# Edits to a minibinder against a Spo0A C-terminal domain-containing protein

The target was the sporulation initiation factor Spo0A C-terminal domain-containing protein from Fournierella sp.

Target sequence: MNEQTYEQQLDRMLAELSVSKRLFGYPMLRRAVLLVAERPALIGAVTKELYPLVAAEFGMVPHQVEGAIRRALVSAWEKGDKMVQKVYFDHTISEKRGRPTNSEFIADLAERLRSGRVF

Starting minibinder sequence: SELERKLSKLSIPTKRALIPKNRAAIPVLQEILAKLEAKFSGAKASGEKDKDLVKALEDAVLWVKYGIFQAERSIEQLEEEIAEAEQ

All structures and binding outcomes described here were computed, and none was measured.

## Trial 1: E80Q

E80Q left predicted affinity about the same, and the starting design remained the incumbent, the best design so far. Neither glutamate nor glutamine at this position on binder helix 3 kept a steady contact with the target, which probably explains why removing the charge mattered so little.

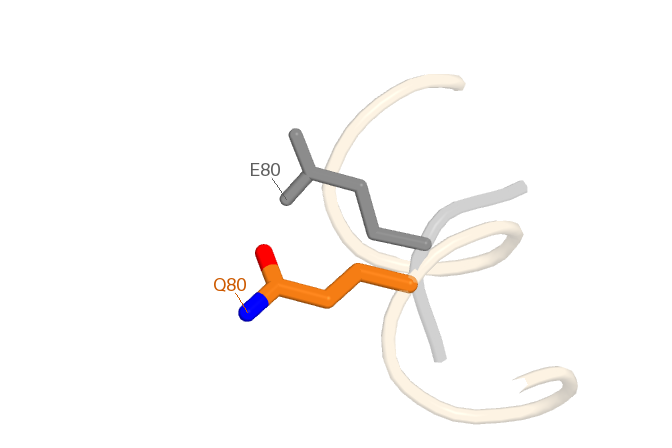
The E80Q edit, with no target residue near enough to draw; close-ups show the old side chain in gray, the new one in orange and target residues in blue. Throughout, dashed lines are the polar contacts of just the one model drawn; the text follows the consensus of the predictions, so the two can differ.

## Trial 2: Y66L

Y66L was disfavored by the calculation and was not kept. Like tyrosine, the smaller leucine on helix 3 lay against target F24 and F58, but other contacts shifted. Binder E58 stopped packing against target R71, binder D59 lost its hydrogen bond to the target F24 backbone, and binder L62 lost contact with target Q64. These losses may have outweighed a new salt bridge between binder R5 and target E7.

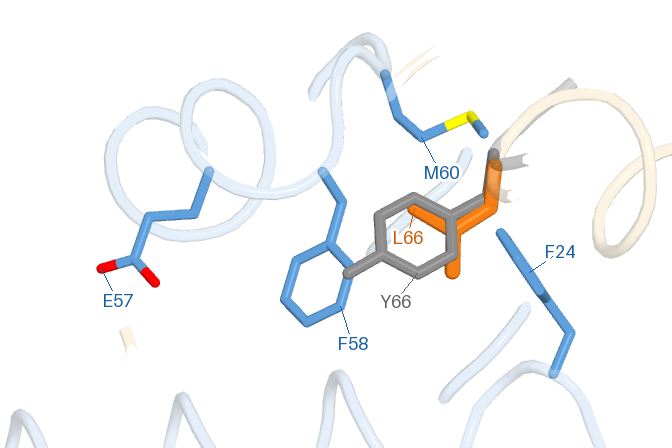
The Y66L edit beside target F24, E57, F58 and M60.

## Trial 3: K55E

With K55E, predicted affinity rose, and the variant became the incumbent. The lysine on helix 3 had only grazed target R71 and V74, whereas glutamate settled against R71. No salt bridge was modelled for this pair, but replacing a positive charge with a negative one beside an arginine plausibly turned repulsion into attraction.

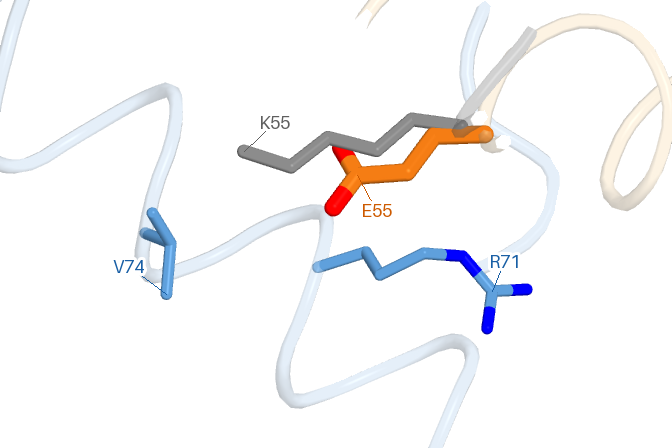
The K55E edit with target R71 and V74.

## Trial 4: G67A

The G67A variant scored about level with the incumbent and was not adopted. Alanine generally stabilizes a helix better than glycine does, but neither residue made a lasting contact with the target from this site on helix 3, and the added methyl group brought no evident benefit.

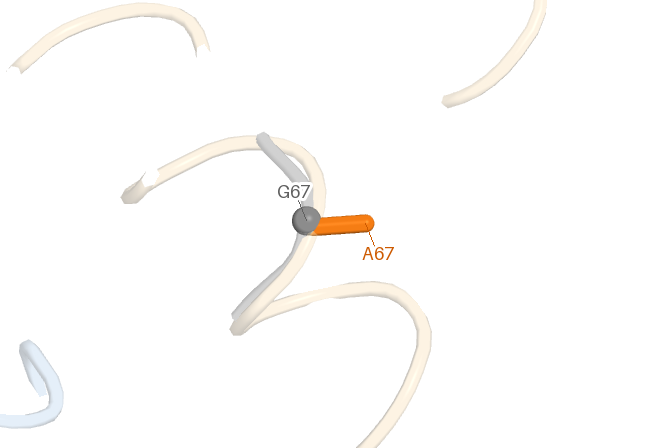
The G67A edit, with no target residue close enough to be shown.

## Trial 5: W63F+Y66P

W63F+Y66P scored far below the incumbent, and the variant could not be placed reliably on the target. On helix 3, binder W63 had hydrogen-bonded to the target R22 backbone and packed against target L23, F24 and P27, while binder Y66 had met target F24 and F58. Phenylalanine lacks the hydrogen-bond donor of tryptophan, and proline tends to break helices. Either edit, or both, could have caused the loss.

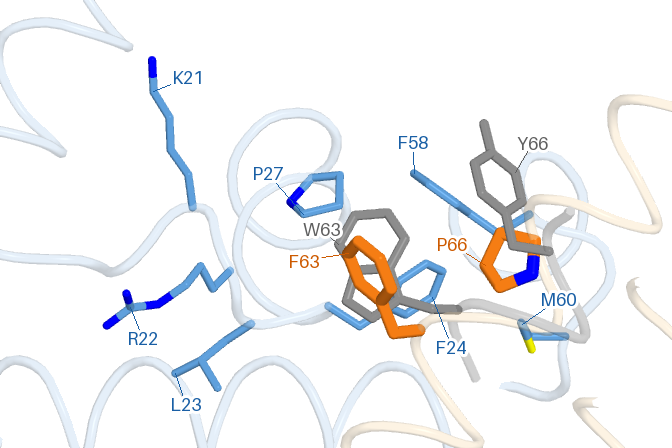
The W63F+Y66P variant laid onto the incumbent's pose, with target R22, L23, F24, P27 and F58.

## Trial 6: D59N

D59N made no appreciable difference to predicted affinity, so aspartate stayed. From helix 3, it had packed against target L23 and F24, hydrogen-bonded to the F24 backbone and formed a salt bridge with target R71. Asparagine kept the L23 contact and the backbone bond, and added a bond to the target R22 backbone. That gain may have offset the loss of the salt bridge, of the packing against F24, and of binder E58's packing against R71.

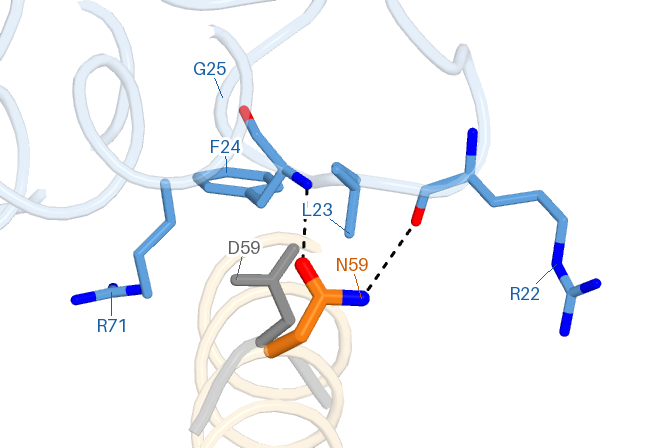
The D59N edit among target R22, L23, F24, G25 and R71.

## Trial 7: Y66I

Predicted affinity fell sharply with Y66I, and the edit was dropped. Tyrosine had rested against target F24 and F58, whereas the isoleucine variant had no dependable binding mode. Isoleucine branches next to the backbone, which may suit the helix and these aromatic neighbours less well than the shape of leucine, whose penalty in trial 2 was milder.

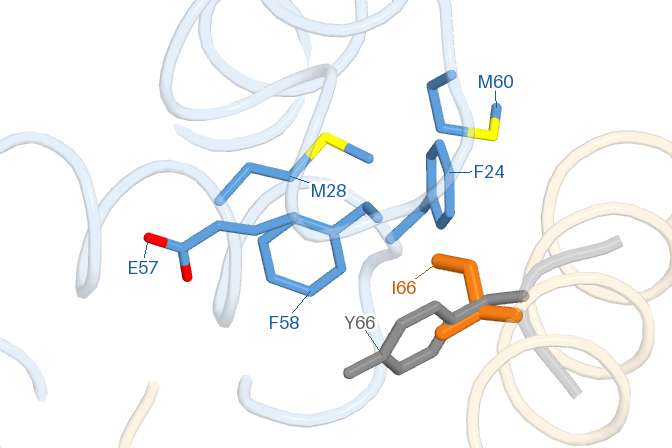
The Y66I edit with target F24, M28, E57, F58 and M60.

## Trial 8: Y66F+F69K

The calculation strongly disfavored Y66F+F69K and left the variant's placement uncertain. In the incumbent, binder F69 lay against target E57, F58 and G59, about a helical turn from binder Y66 and its contacts with target F24 and F58. Exchanging an aromatic ring for a charged lysine was chemically more drastic than removing a hydroxyl, but neither edit was tested alone.

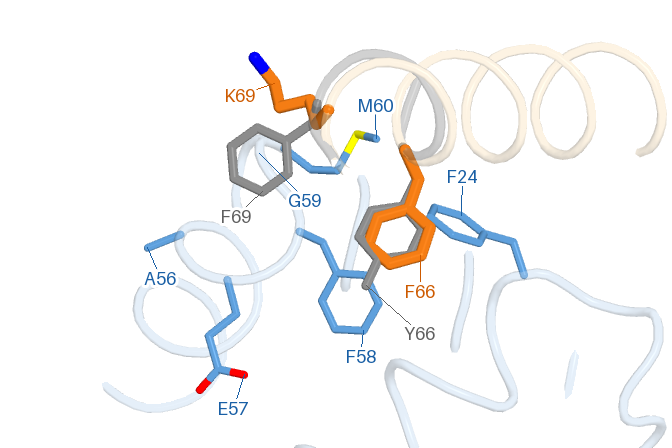
The Y66F+F69K edits near target F24, E57, F58, G59 and M60.

## Trial 9: W63D

The W63D variant was expected to be a much weaker binder than the incumbent, and no credible complex emerged. A short, charged aspartate was probably unable to cover target L23, F24 and P27 as the indole ring had, or to replace its hydrogen bond to the target R22 backbone. This single edit showed that position 63 mattered in itself.

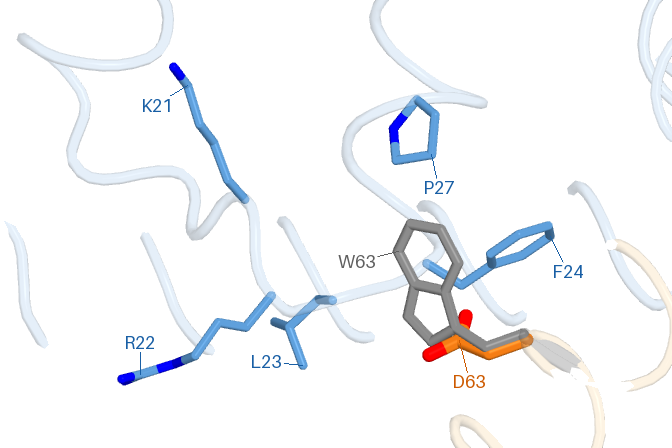
The W63D variant superimposed on the incumbent's pose, with target K21, R22, L23, F24 and P27.

## Trial 10: E2Q

E2Q was neither favored nor disfavored by the calculation, and the incumbent stood. Position 2 lay on binder helix 1 and had no persistent target partner before or after the edit, so its charge appeared to contribute little.

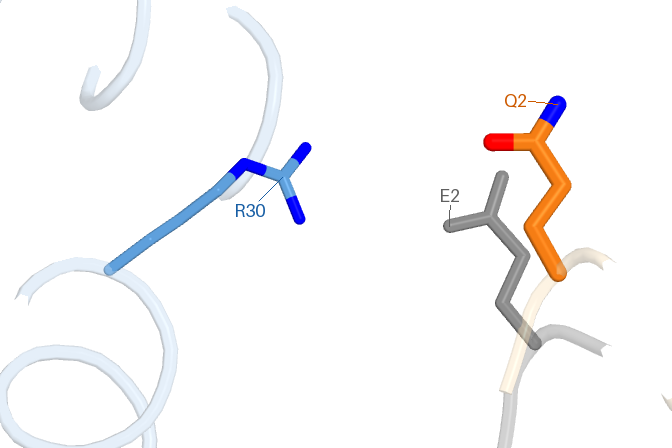
The E2Q edit with target R30.

## Trial 11: L62G

L62G lowered predicted affinity and was set aside. Leucine had reached from helix 3 to target F24, M60 and Q64, while glycine made only glancing contact with F24 and M60. Removing the side chain probably left a gap in the packing, and the flexibility of glycine may also have loosened the helix.

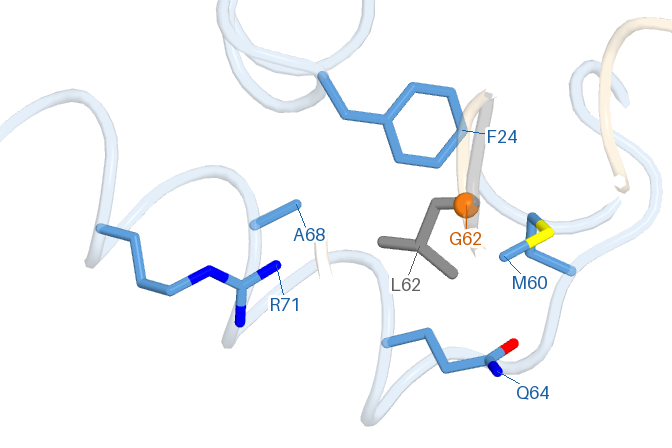
The L62G edit facing target F24, M60, Q64, A68 and R71.

## Trial 12: Y66N

Y66N scored below the incumbent and was not retained. Asparagine still touched target F24, but a hydrogen bond to the target F58 backbone replaced the packing against that residue. Binder Q70 also gained a bond to the target E57 backbone. These polar contacts apparently did not fully repay the loss of nonpolar packing.

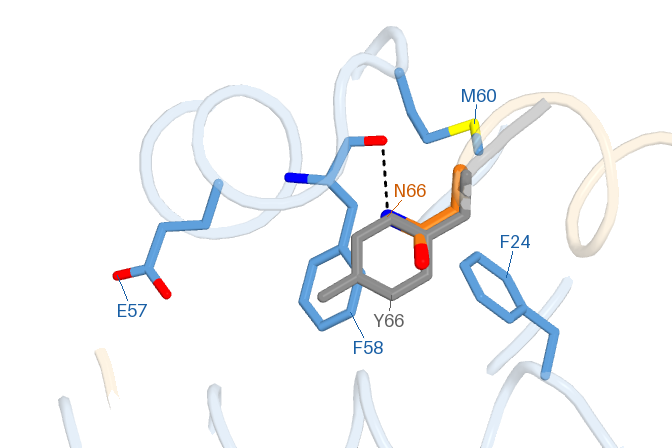
The Y66N edit alongside target F24, E57, F58 and M60.

## Trial 13: L62M+W63Y

For L62M+W63Y, predicted affinity was much lower than the incumbent's. Methionine preserved leucine's contacts with target F24, M60 and Q64 and extended to target M28 and A68. Tyrosine at binder position 63 retained only target F24, giving up L23, P27 and the bond to the R22 backbone. Those losses offered a plausible explanation, although the two edits were not separated. Methionine's wider reach did not rescue the pair.

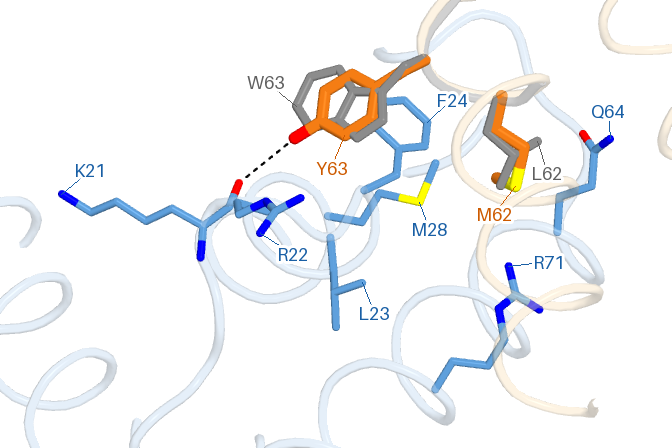
The L62M+W63Y edits with target R22, L23, F24, M28 and Q64.

## Trial 14: E55D+Y66L

E55D+Y66L was favored by the calculation, and both edits passed into the new incumbent. Aspartate packed against target R71 as glutamate had, and leucine took over tyrosine's contacts with target F24 and F58. Elsewhere, binder D59 lost contact with target L23, and binder L62 with target M60.

These contacts did not explain the gain. Y66L had been disfavored in trial 2, when binder position 55 was lysine. The shorter acid may have outweighed a cost of leucine, or leucine's effect may have depended on the residue at position 55. Without a test of E55D alone, neither edit could be given the credit.

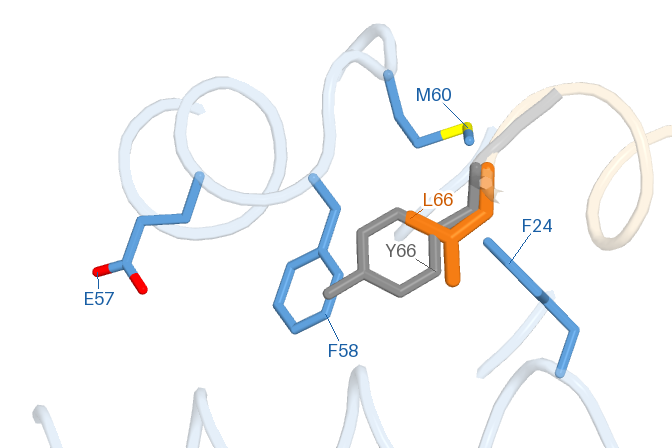
The Y66L edit of this pair, with target F24, E57, F58 and M60.

## Trial 15: W63V

W63V scored far below the new incumbent, with no well-defined bound arrangement. Valine is hydrophobic, but it was probably too small to span target L23, F24 and P27, and its side chain could not bond to the target R22 backbone. Together with W63D, this suggested that the site needed tryptophan's breadth, its hydrogen-bond donor, or both.

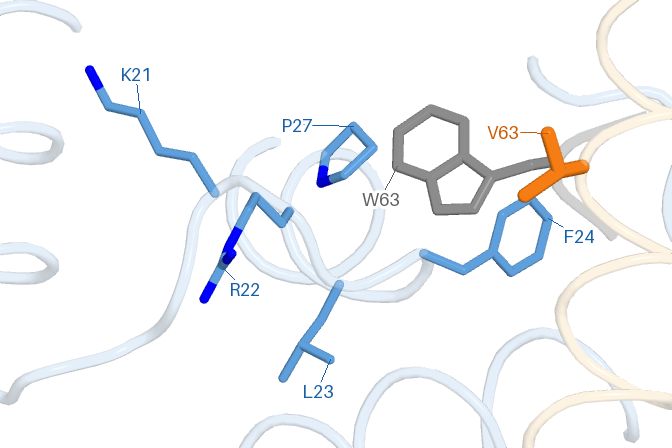
The W63V edit next to target K21, R22, L23, F24 and P27.

## Trial 16: D59W+L66I

With D59W+L66I, predicted affinity fell steeply, and the binder's position became uncertain. Binder D59 had linked the target F24 backbone with target R71, a polar setting that a bulky tryptophan may have crowded. At binder position 66, isoleucine replaced the leucine lying against target F24 and F58. Because isoleucine alone had been strongly disfavored there in trial 7, the loss could not be assigned to D59W.

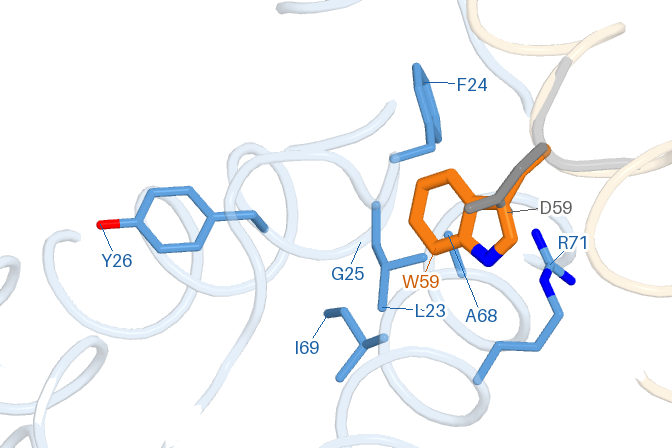
The D59W edit, with the variant laid onto the incumbent's pose, among target L23, F24, G25, Y26 and R71.

## Trial 17: D59Q+W63Y

D59Q+W63Y was expected to give a far weaker binder, and no reliable complex was obtained. Glutamine lengthened the side chain that had bonded to the target F24 backbone and removed the charge paired with target R71. Tyrosine replaced the indole that had spanned target R22, L23, F24 and P27. W63Y had also been part of the large loss in trial 13, which cast suspicion on it without isolating it.

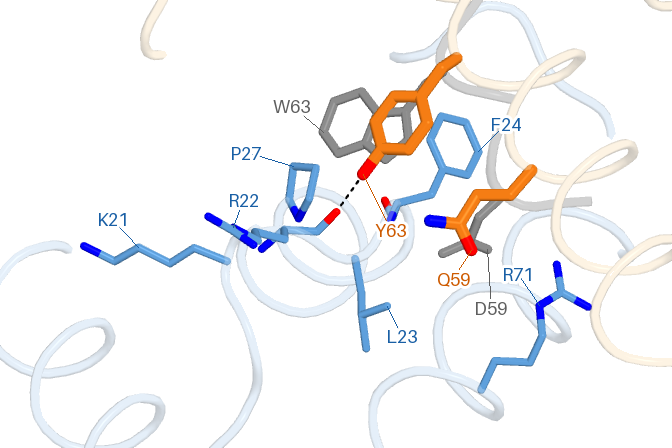
The D59Q+W63Y edits with target R22, L23, F24, P27 and R71.

## Trial 18: D55V

Predicted affinity was lower with D55V, so the incumbent kept its aspartate. Both side chains packed against target R71, and the contacts alone did not distinguish them. Loss of the negative charge beside the arginine was a likely cause, consistent with the gain from K55E.

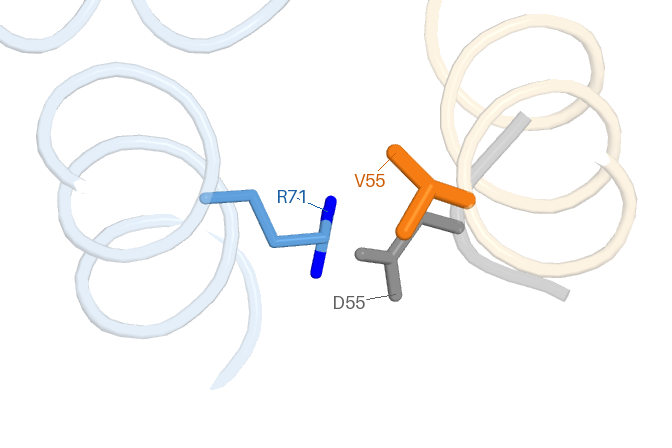
The D55V edit beside target R71.

## The final design: K55D+Y66L

The best design came from trial 14. It carried K55D, reached by way of glutamate, and Y66L. Its predicted affinity was far higher than that of the starting design, and its interface was modelled with confidence.

Final sequence: SELERKLSKLSIPTKRALIPKNRAAIPVLQEILAKLEAKFSGAKASGEKDKDLVDALEDAVLWVKLGIFQAERSIEQLEEEIAEAEQ

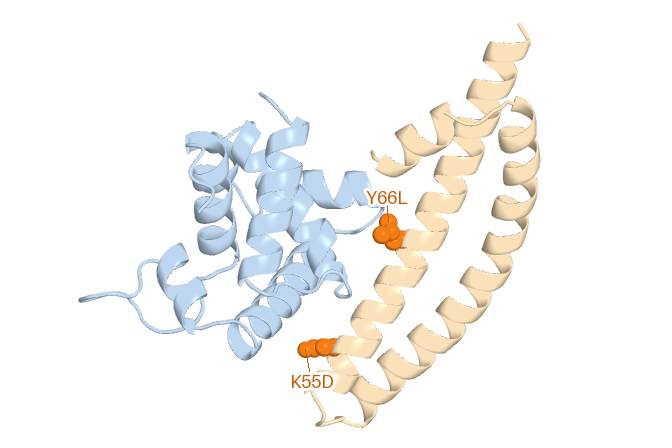
The whole final complex, with the target in pale blue, the binder in pale orange and the side chains changed by K55D+Y66L as orange spheres.

## What the predictions favored

The predictions favored a binder that presented a hydrophobic face of helix 3 to target F24 and F58. Binder W63 covered target L23, F24 and P27 and bonded to the R22 backbone, and every variant lacking it was strongly disfavored. Binder L62 supplied nonpolar bulk against target F24 and Q64. Binder F69 laid an aromatic ring against target E57, F58 and G59, although its contribution was never isolated. Position 66 accommodated tyrosine or leucine, with leucine favored only alongside binder D55.

Next to this face, the predictions favored acidic side chains around target R71: aspartate or glutamate at binder position 55, with binder E58 and D59 forming salt bridges. Asparagine was tolerated at position 59, where it preserved the backbone hydrogen bond. Edits at positions 2, 67 and 80, which lacked steady target contacts, made little difference.

By these calculations, the choices to avoid in the binder were replacing W63, glycine at position 62, isoleucine or asparagine at position 66, and lysine or valine at position 55. Proline at position 66 and lysine at position 69 were also suspect, though each was tested only with another edit.